User: A tyrosine on one of the target's helices lies against an isoleucine of a 69-residue minibinder. The target is a zinc finger DksA/TraR C4-type domain-containing protein from Chloroflexota.

Target: MGVKDAPQRKEVTTVIATLEIYRKRLEEEQARLKDELAQLAAASEAETGESLMEHAGYGNHQADDATEVFEQAKRLALQKNLQGLLTQVEDALRRCDAGTYGLCESCGEPIEAARLEARPYATLCIKCKSRQERR

Starting binder: SLDEELAALLRRSVEVVEAGDEKGMKAAYERARSLLKRMESEEGKTAIRQILVALDIQIYFAQERAAQQ

Expert: That is target Y22, meeting binder I57. Every structure and binding outcome here is computed, not measured.

User: The first trial mutates the binder with L10V, A54V and D56N. L10 touches target V12 and V15, A54 touches T18 and L19, and D56 grazes I111 through A113. Is predicted binding up, down or flat?

Expert: Up, making this the working design. V10 meets target E11, V54 adds V15, and N56 stays in light contact. Valine may fill the space at 54 better, though no mutation is tested alone.

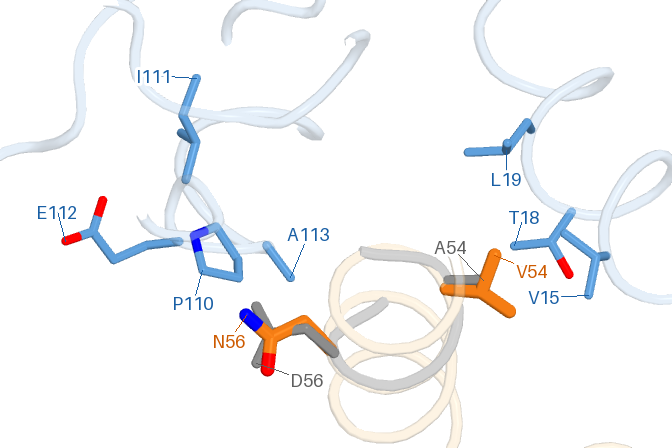
A54V and D56N near target V15, T18, L19 and I111, with old side chains gray, new ones orange and target residues blue. Dashes in these pictures mark polar contacts in a single prediction; some don't hold up in repeat predictions, and the text doesn't count them.

User: Would V17L, Q58L and Y60H help or hurt? V17 grazes target T14, Q58 hydrogen-bonds to T18, and Y60 covers A113, A114 and E117.

Expert: Hurt badly, by prediction. L17 loses steady contact, L58 cannot hydrogen-bond to target T18, and H60 misses E117. These losses probably add up.

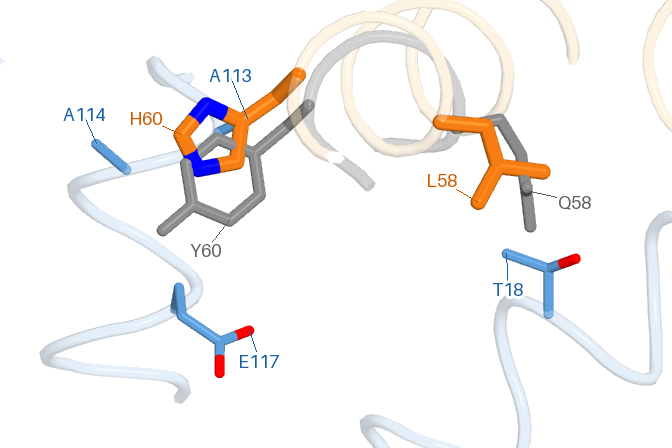
Y60H and Q58L near target T18, A113, A114 and E117.

User: What do E18K, V54P and Y60Q do to affinity? E18 pairs with target K10 and hydrogen-bonds to T14, V54 touches L19, and Y60 covers A113.

Expert: They sharply reduce predicted affinity, and no reliable pose emerges. Proline may distort the binder's third helix, while lysine could repel target K10.

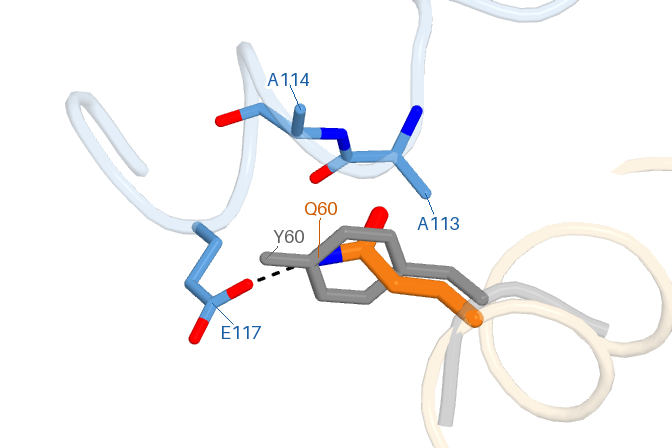
Y60Q near target A113, A114 and E117.

User: Do R33T, V54F and Q58Y favour binding or disfavour it? R33 forms a salt bridge with target E109, while V54 and Q58 share T18.

Expert: They strongly disfavour it in the model. The bridge and the hydrogen bond to target T18 disappear, and F54 loses L19. The rings may be too bulky against this helix.

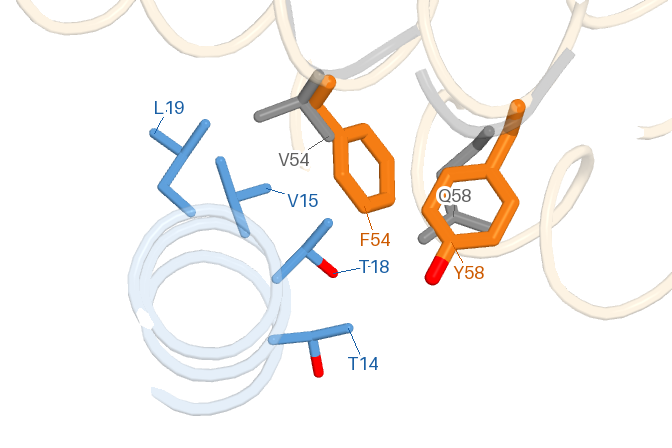
V54F and Q58Y near target V15, T18 and L19.

User: Up, down or flat after A7F, R33G and L52Y? A7 has no steady partner, R33 pairs with target E109, and L52 grazes P110.

Expert: Predicted binding is down. F7 reaches target P7 and Y52 rests on P110, but glycine gives up the salt bridge and may loosen its helix.

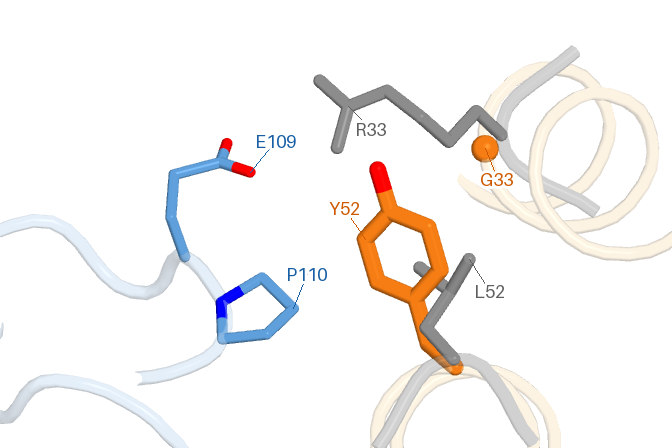
L52Y and R33G near target E109 and P110.

User: Would Y29L, Q50Y and Y60I help or hurt? Y29 brushes target P110, Q50 hydrogen-bonds to the G99 backbone, and Y60 lies over A113 and A114.

Expert: They are predicted to hurt greatly. The binder's placement becomes uncertain, so contacts cannot explain why.

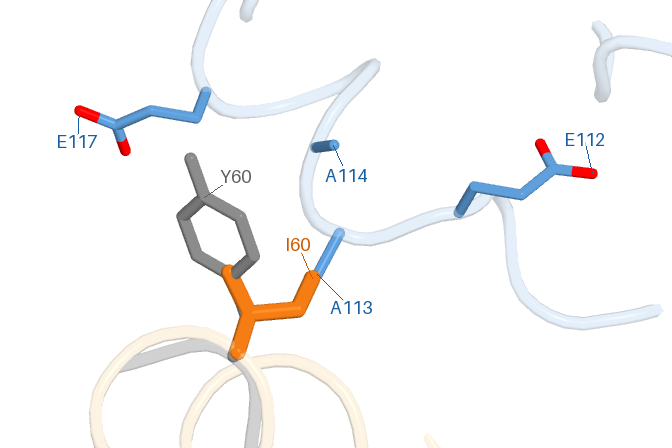
Y60I, overlaid on the earlier design's pose, near target A113, A114 and E117.

User: What happens to affinity with R33H, N56D and F61R? R33 pairs with target E109, N56 grazes A113, and F61 touches I21 and Y22.

Expert: Computed affinity falls steeply, although D56 hydrogen-bonds to the target's A113 backbone. H33 makes only a hydrogen bond to E109, and R61 skims I21 and Y22. Losing charge pairing and aromatic packing probably outweighs the gain.

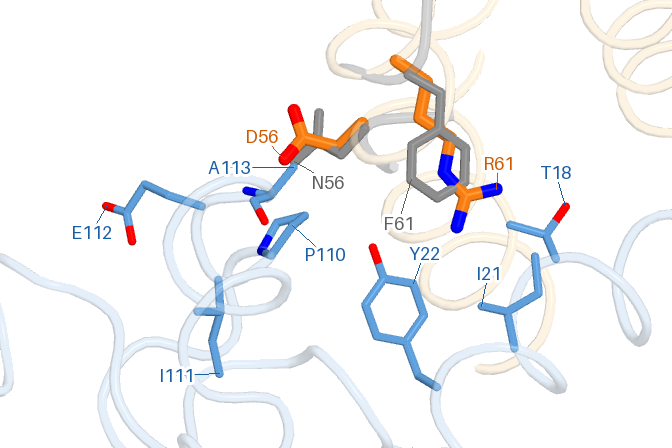
N56D and F61R near target I21, Y22 and A113.

User: Do E18K, R49K and V53A favour binding or disfavour it? E18 pairs with target K10, R49 touches L103, and V53 sits against G102 and L103.

Expert: They heavily disfavour predicted binding. K49 keeps target L103, but K18 loses the salt bridge, and A53 seems too small to fit snugly against the loop.

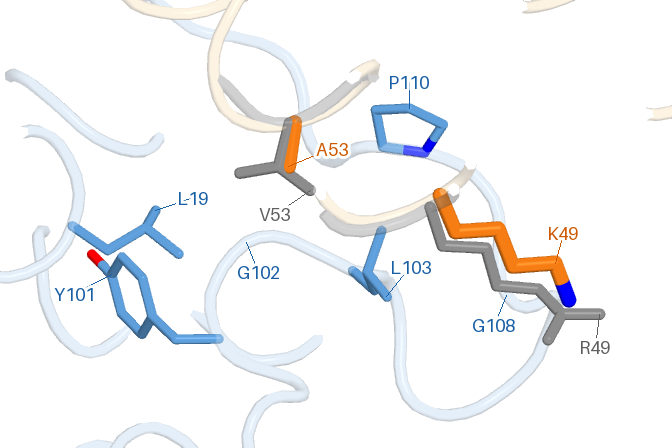
V53A and R49K near target Y101, G102 and L103.

User: Up, down or flat with Q50A, V53L and I57V? Q50 bonds to target G99, V53 touches G102 and L103, and I57 spans T18 and Y22.

Expert: Far down, as modelled. A50 loses the bond, L53 moves onto target T18, L19, Y22 and Y101, and V57 keeps only Y22. Other contacts vanish too, suggesting a disturbed fit.

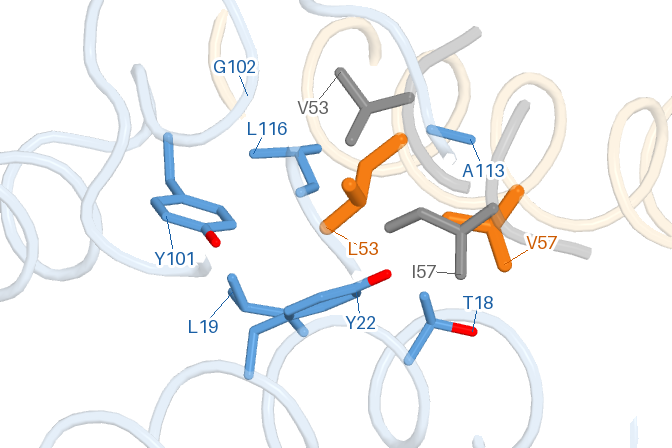
V53L and I57V near target T18, L19, Y22 and Y101.

User: Would V53E, V54D and Q58E help or hurt? The old residues touch target L103, L19 and T18, respectively.

Expert: Hurt, the prediction says. In a different pose, E53 and D54 pair with target R119, and E58 with R32, close to the like-charged E29. The original, largely nonpolar patch probably accommodates acids poorly.

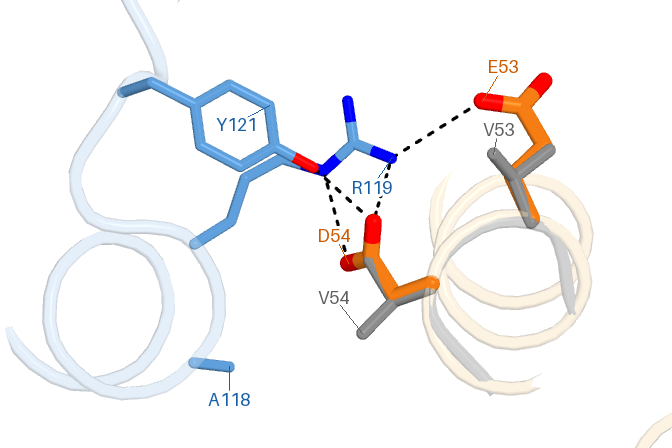
V54D and V53E near target R119 and Y121, with the old binder overlaid on the new pose.

User: What do R11Y, Y29L and I57N do to affinity? R11 touches target E11, Y29 brushes P110, and I57 meets T18 and Y22.

Expert: They greatly reduce expected affinity, with no dependable pose. Polar asparagine may be a poor partner for the target's Y22 ring.

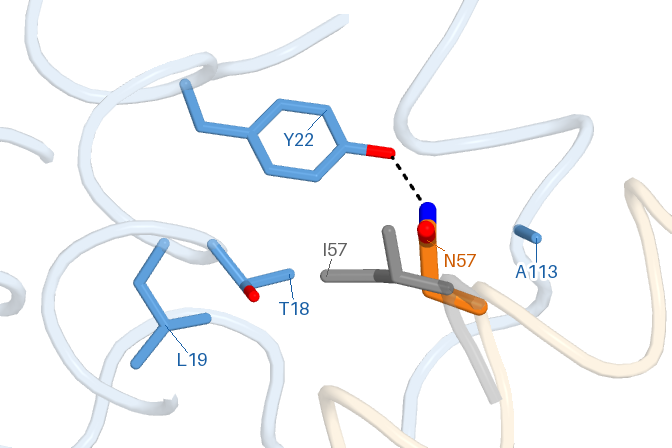
I57N near target T18, L19 and Y22.

User: Do Q50E, N56R and Y60Q favour binding or disfavour it? Q50 bonds to target G99, N56 skims I111, and Y60 covers A113 and A114.

Expert: They strongly disfavour computed binding, and the pose is unresolved. Losing the ring at binder position 60 is one possible cause.

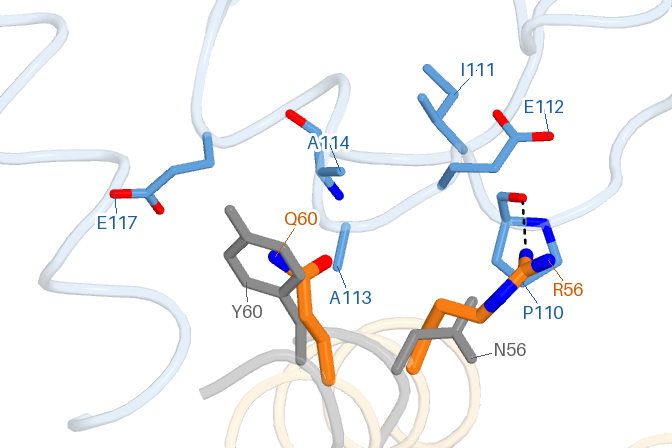
N56R and Y60Q near target I111, A113, A114 and E117.

User: Up, down or flat after E18L, Q58K and F61R? E18 pairs with target K10, Q58 bonds to T18, and F61 touches I21 and Y22.

Expert: Down, by prediction. R61 gains a salt bridge with target E117, apparently too little to replace the polar bonds lost at K10, T14 and T18.

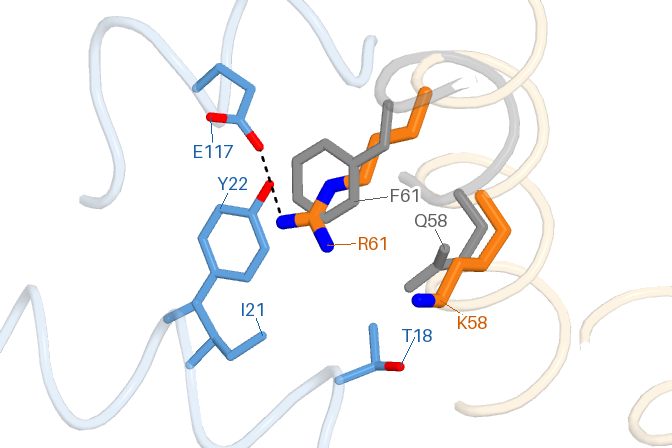
F61R and Q58K near target T18, I21, Y22 and E117.

User: Would E18D, V54F and I57V help or hurt? E18 reaches target K10 and T14, V54 touches V15, T18 and L19, and I57 spans T18 and Y22.

Expert: Hurt severely, in the model. D18 loses its partners, F54 loses target L19, and both V57 and binder Q58 leave T18. Aspartate and valine seem too short here, and phenylalanine too large.

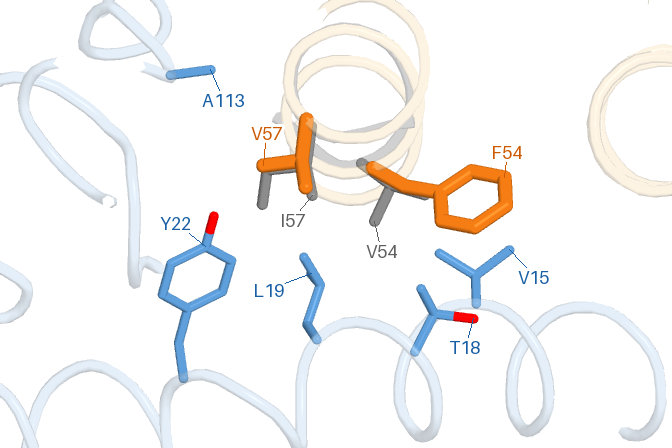
V54F and I57V near target V15, T18, L19 and Y22.

User: How do Q50Y, V54K and Y60W affect affinity? Q50 bonds to target G99, V54 rests against L19, and Y60 covers A113.

Expert: Predicted affinity drops sharply, leaving no trustworthy placement. A charge against nonpolar residues, plus added bulk, could be responsible.

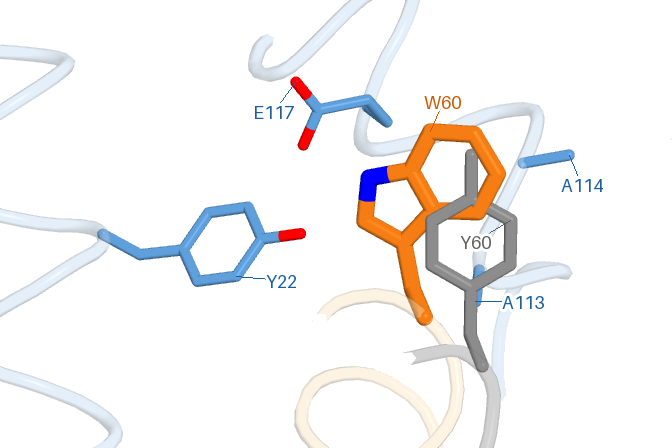
Y60W near target Y22, A113, A114 and E117.

User: Do V14A, A47L and Q58N favour binding or disfavour it? V14 touches target E11 and T14, A47 has no steady partner, and Q58 bonds to T18.

Expert: They favour predicted binding and join the working design. L47 reaches target V12, N58 keeps the T18 hydrogen bond, A14 grazes T14 and V15, and binder F61 gains E117. Adding nonpolar contact while preserving that bond may explain it.

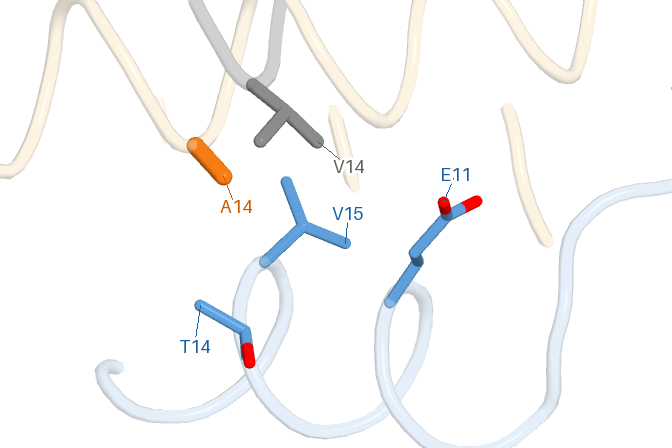
V14A near target E11, T14 and V15.

User: Up, down or flat with L47E, Q50R and V54L? In this working design, L47 touches target V12, Q50 meets L19 and G99, and V54 meets T18 and L19.

Expert: Computed binding is far down. The pose shifts: R50 bonds to the target's G99 backbone, but E47 loses V12 and L54 trades L19 for V15. Poorer nonpolar packing is a likely cause.

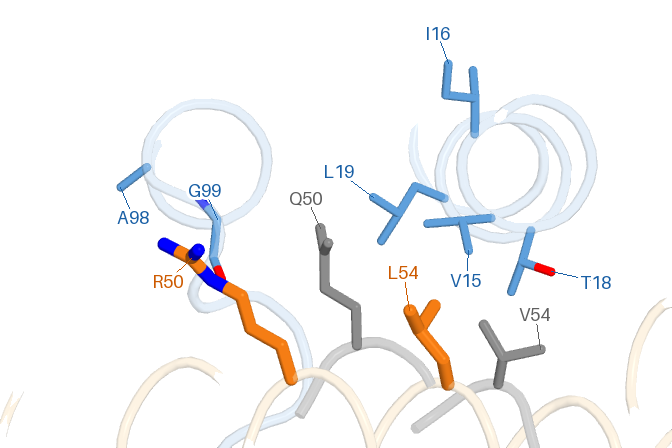
V54L and Q50R near target V15, T18, L19 and G99.

User: Would E4P, N56L and F61Y help or hurt? E4 touches target K4 near the like-charged D5, N56 bonds to the I111 backbone, and F61 touches E117.

Expert: Neither, really, by prediction, so the working design stays. P4 loses contact, L56 rests on target P110, and Y61 hydrogen-bonds to Y22 and E117. Gains and losses may cancel.

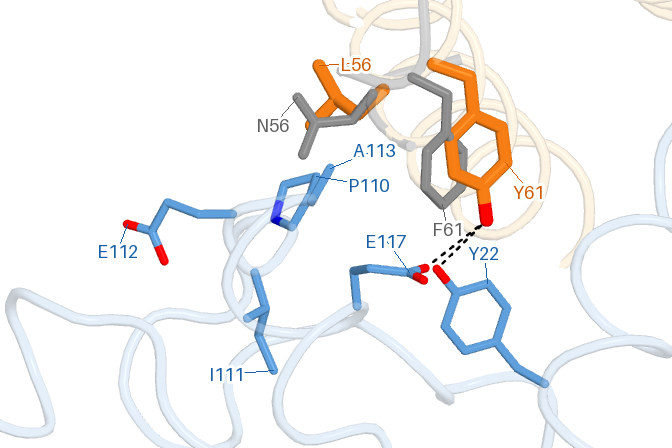
N56L and F61Y near target Y22, P110, I111 and E117.

User: Which design is best overall?

Expert: The one carrying L10V, V14A, A47L, A54V, D56N and Q58N, predicted to bind far better than the start.

Its sequence: SLDEELAALVRRSAEVVEAGDEKGMKAAYERARSLLKRMESEEGKTLIRQILVVLNINIYFAQERAAQQ

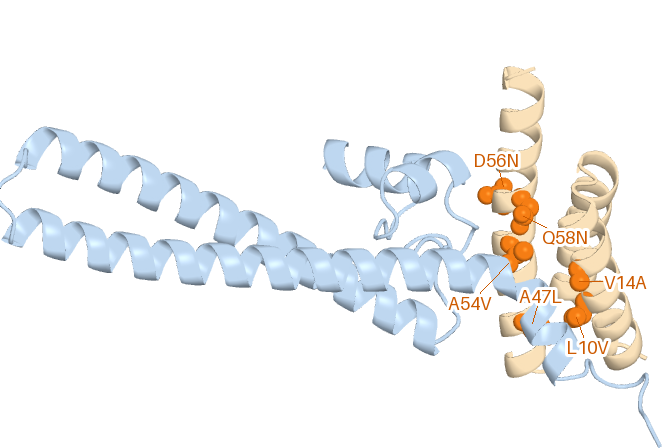
The final complex, with the target pale blue, the binder pale orange and side chains that differ from the start as orange spheres.

User: What does this target want from a binder?

Expert: The predictions favour closely fitted aliphatic side chains on the binder's third helix: L47 against target V12, V53 against G102 and L103, V54 against T18 and L19, and I57 against T18 and Y22. Around them, they favour an amide at 58 bonding to target T18, Q50 beside G99, Y60 over A113 and A114, and an aromatic ring at 61. Binder E18 and R33, which can pair with target K10 and E109, seem worth keeping.

They argue against charges at 53 or 54, proline or anything larger than valine at 54, shortening I57, and replacing Y60. Because the mutations come in groups, each of these preferences remains an inference.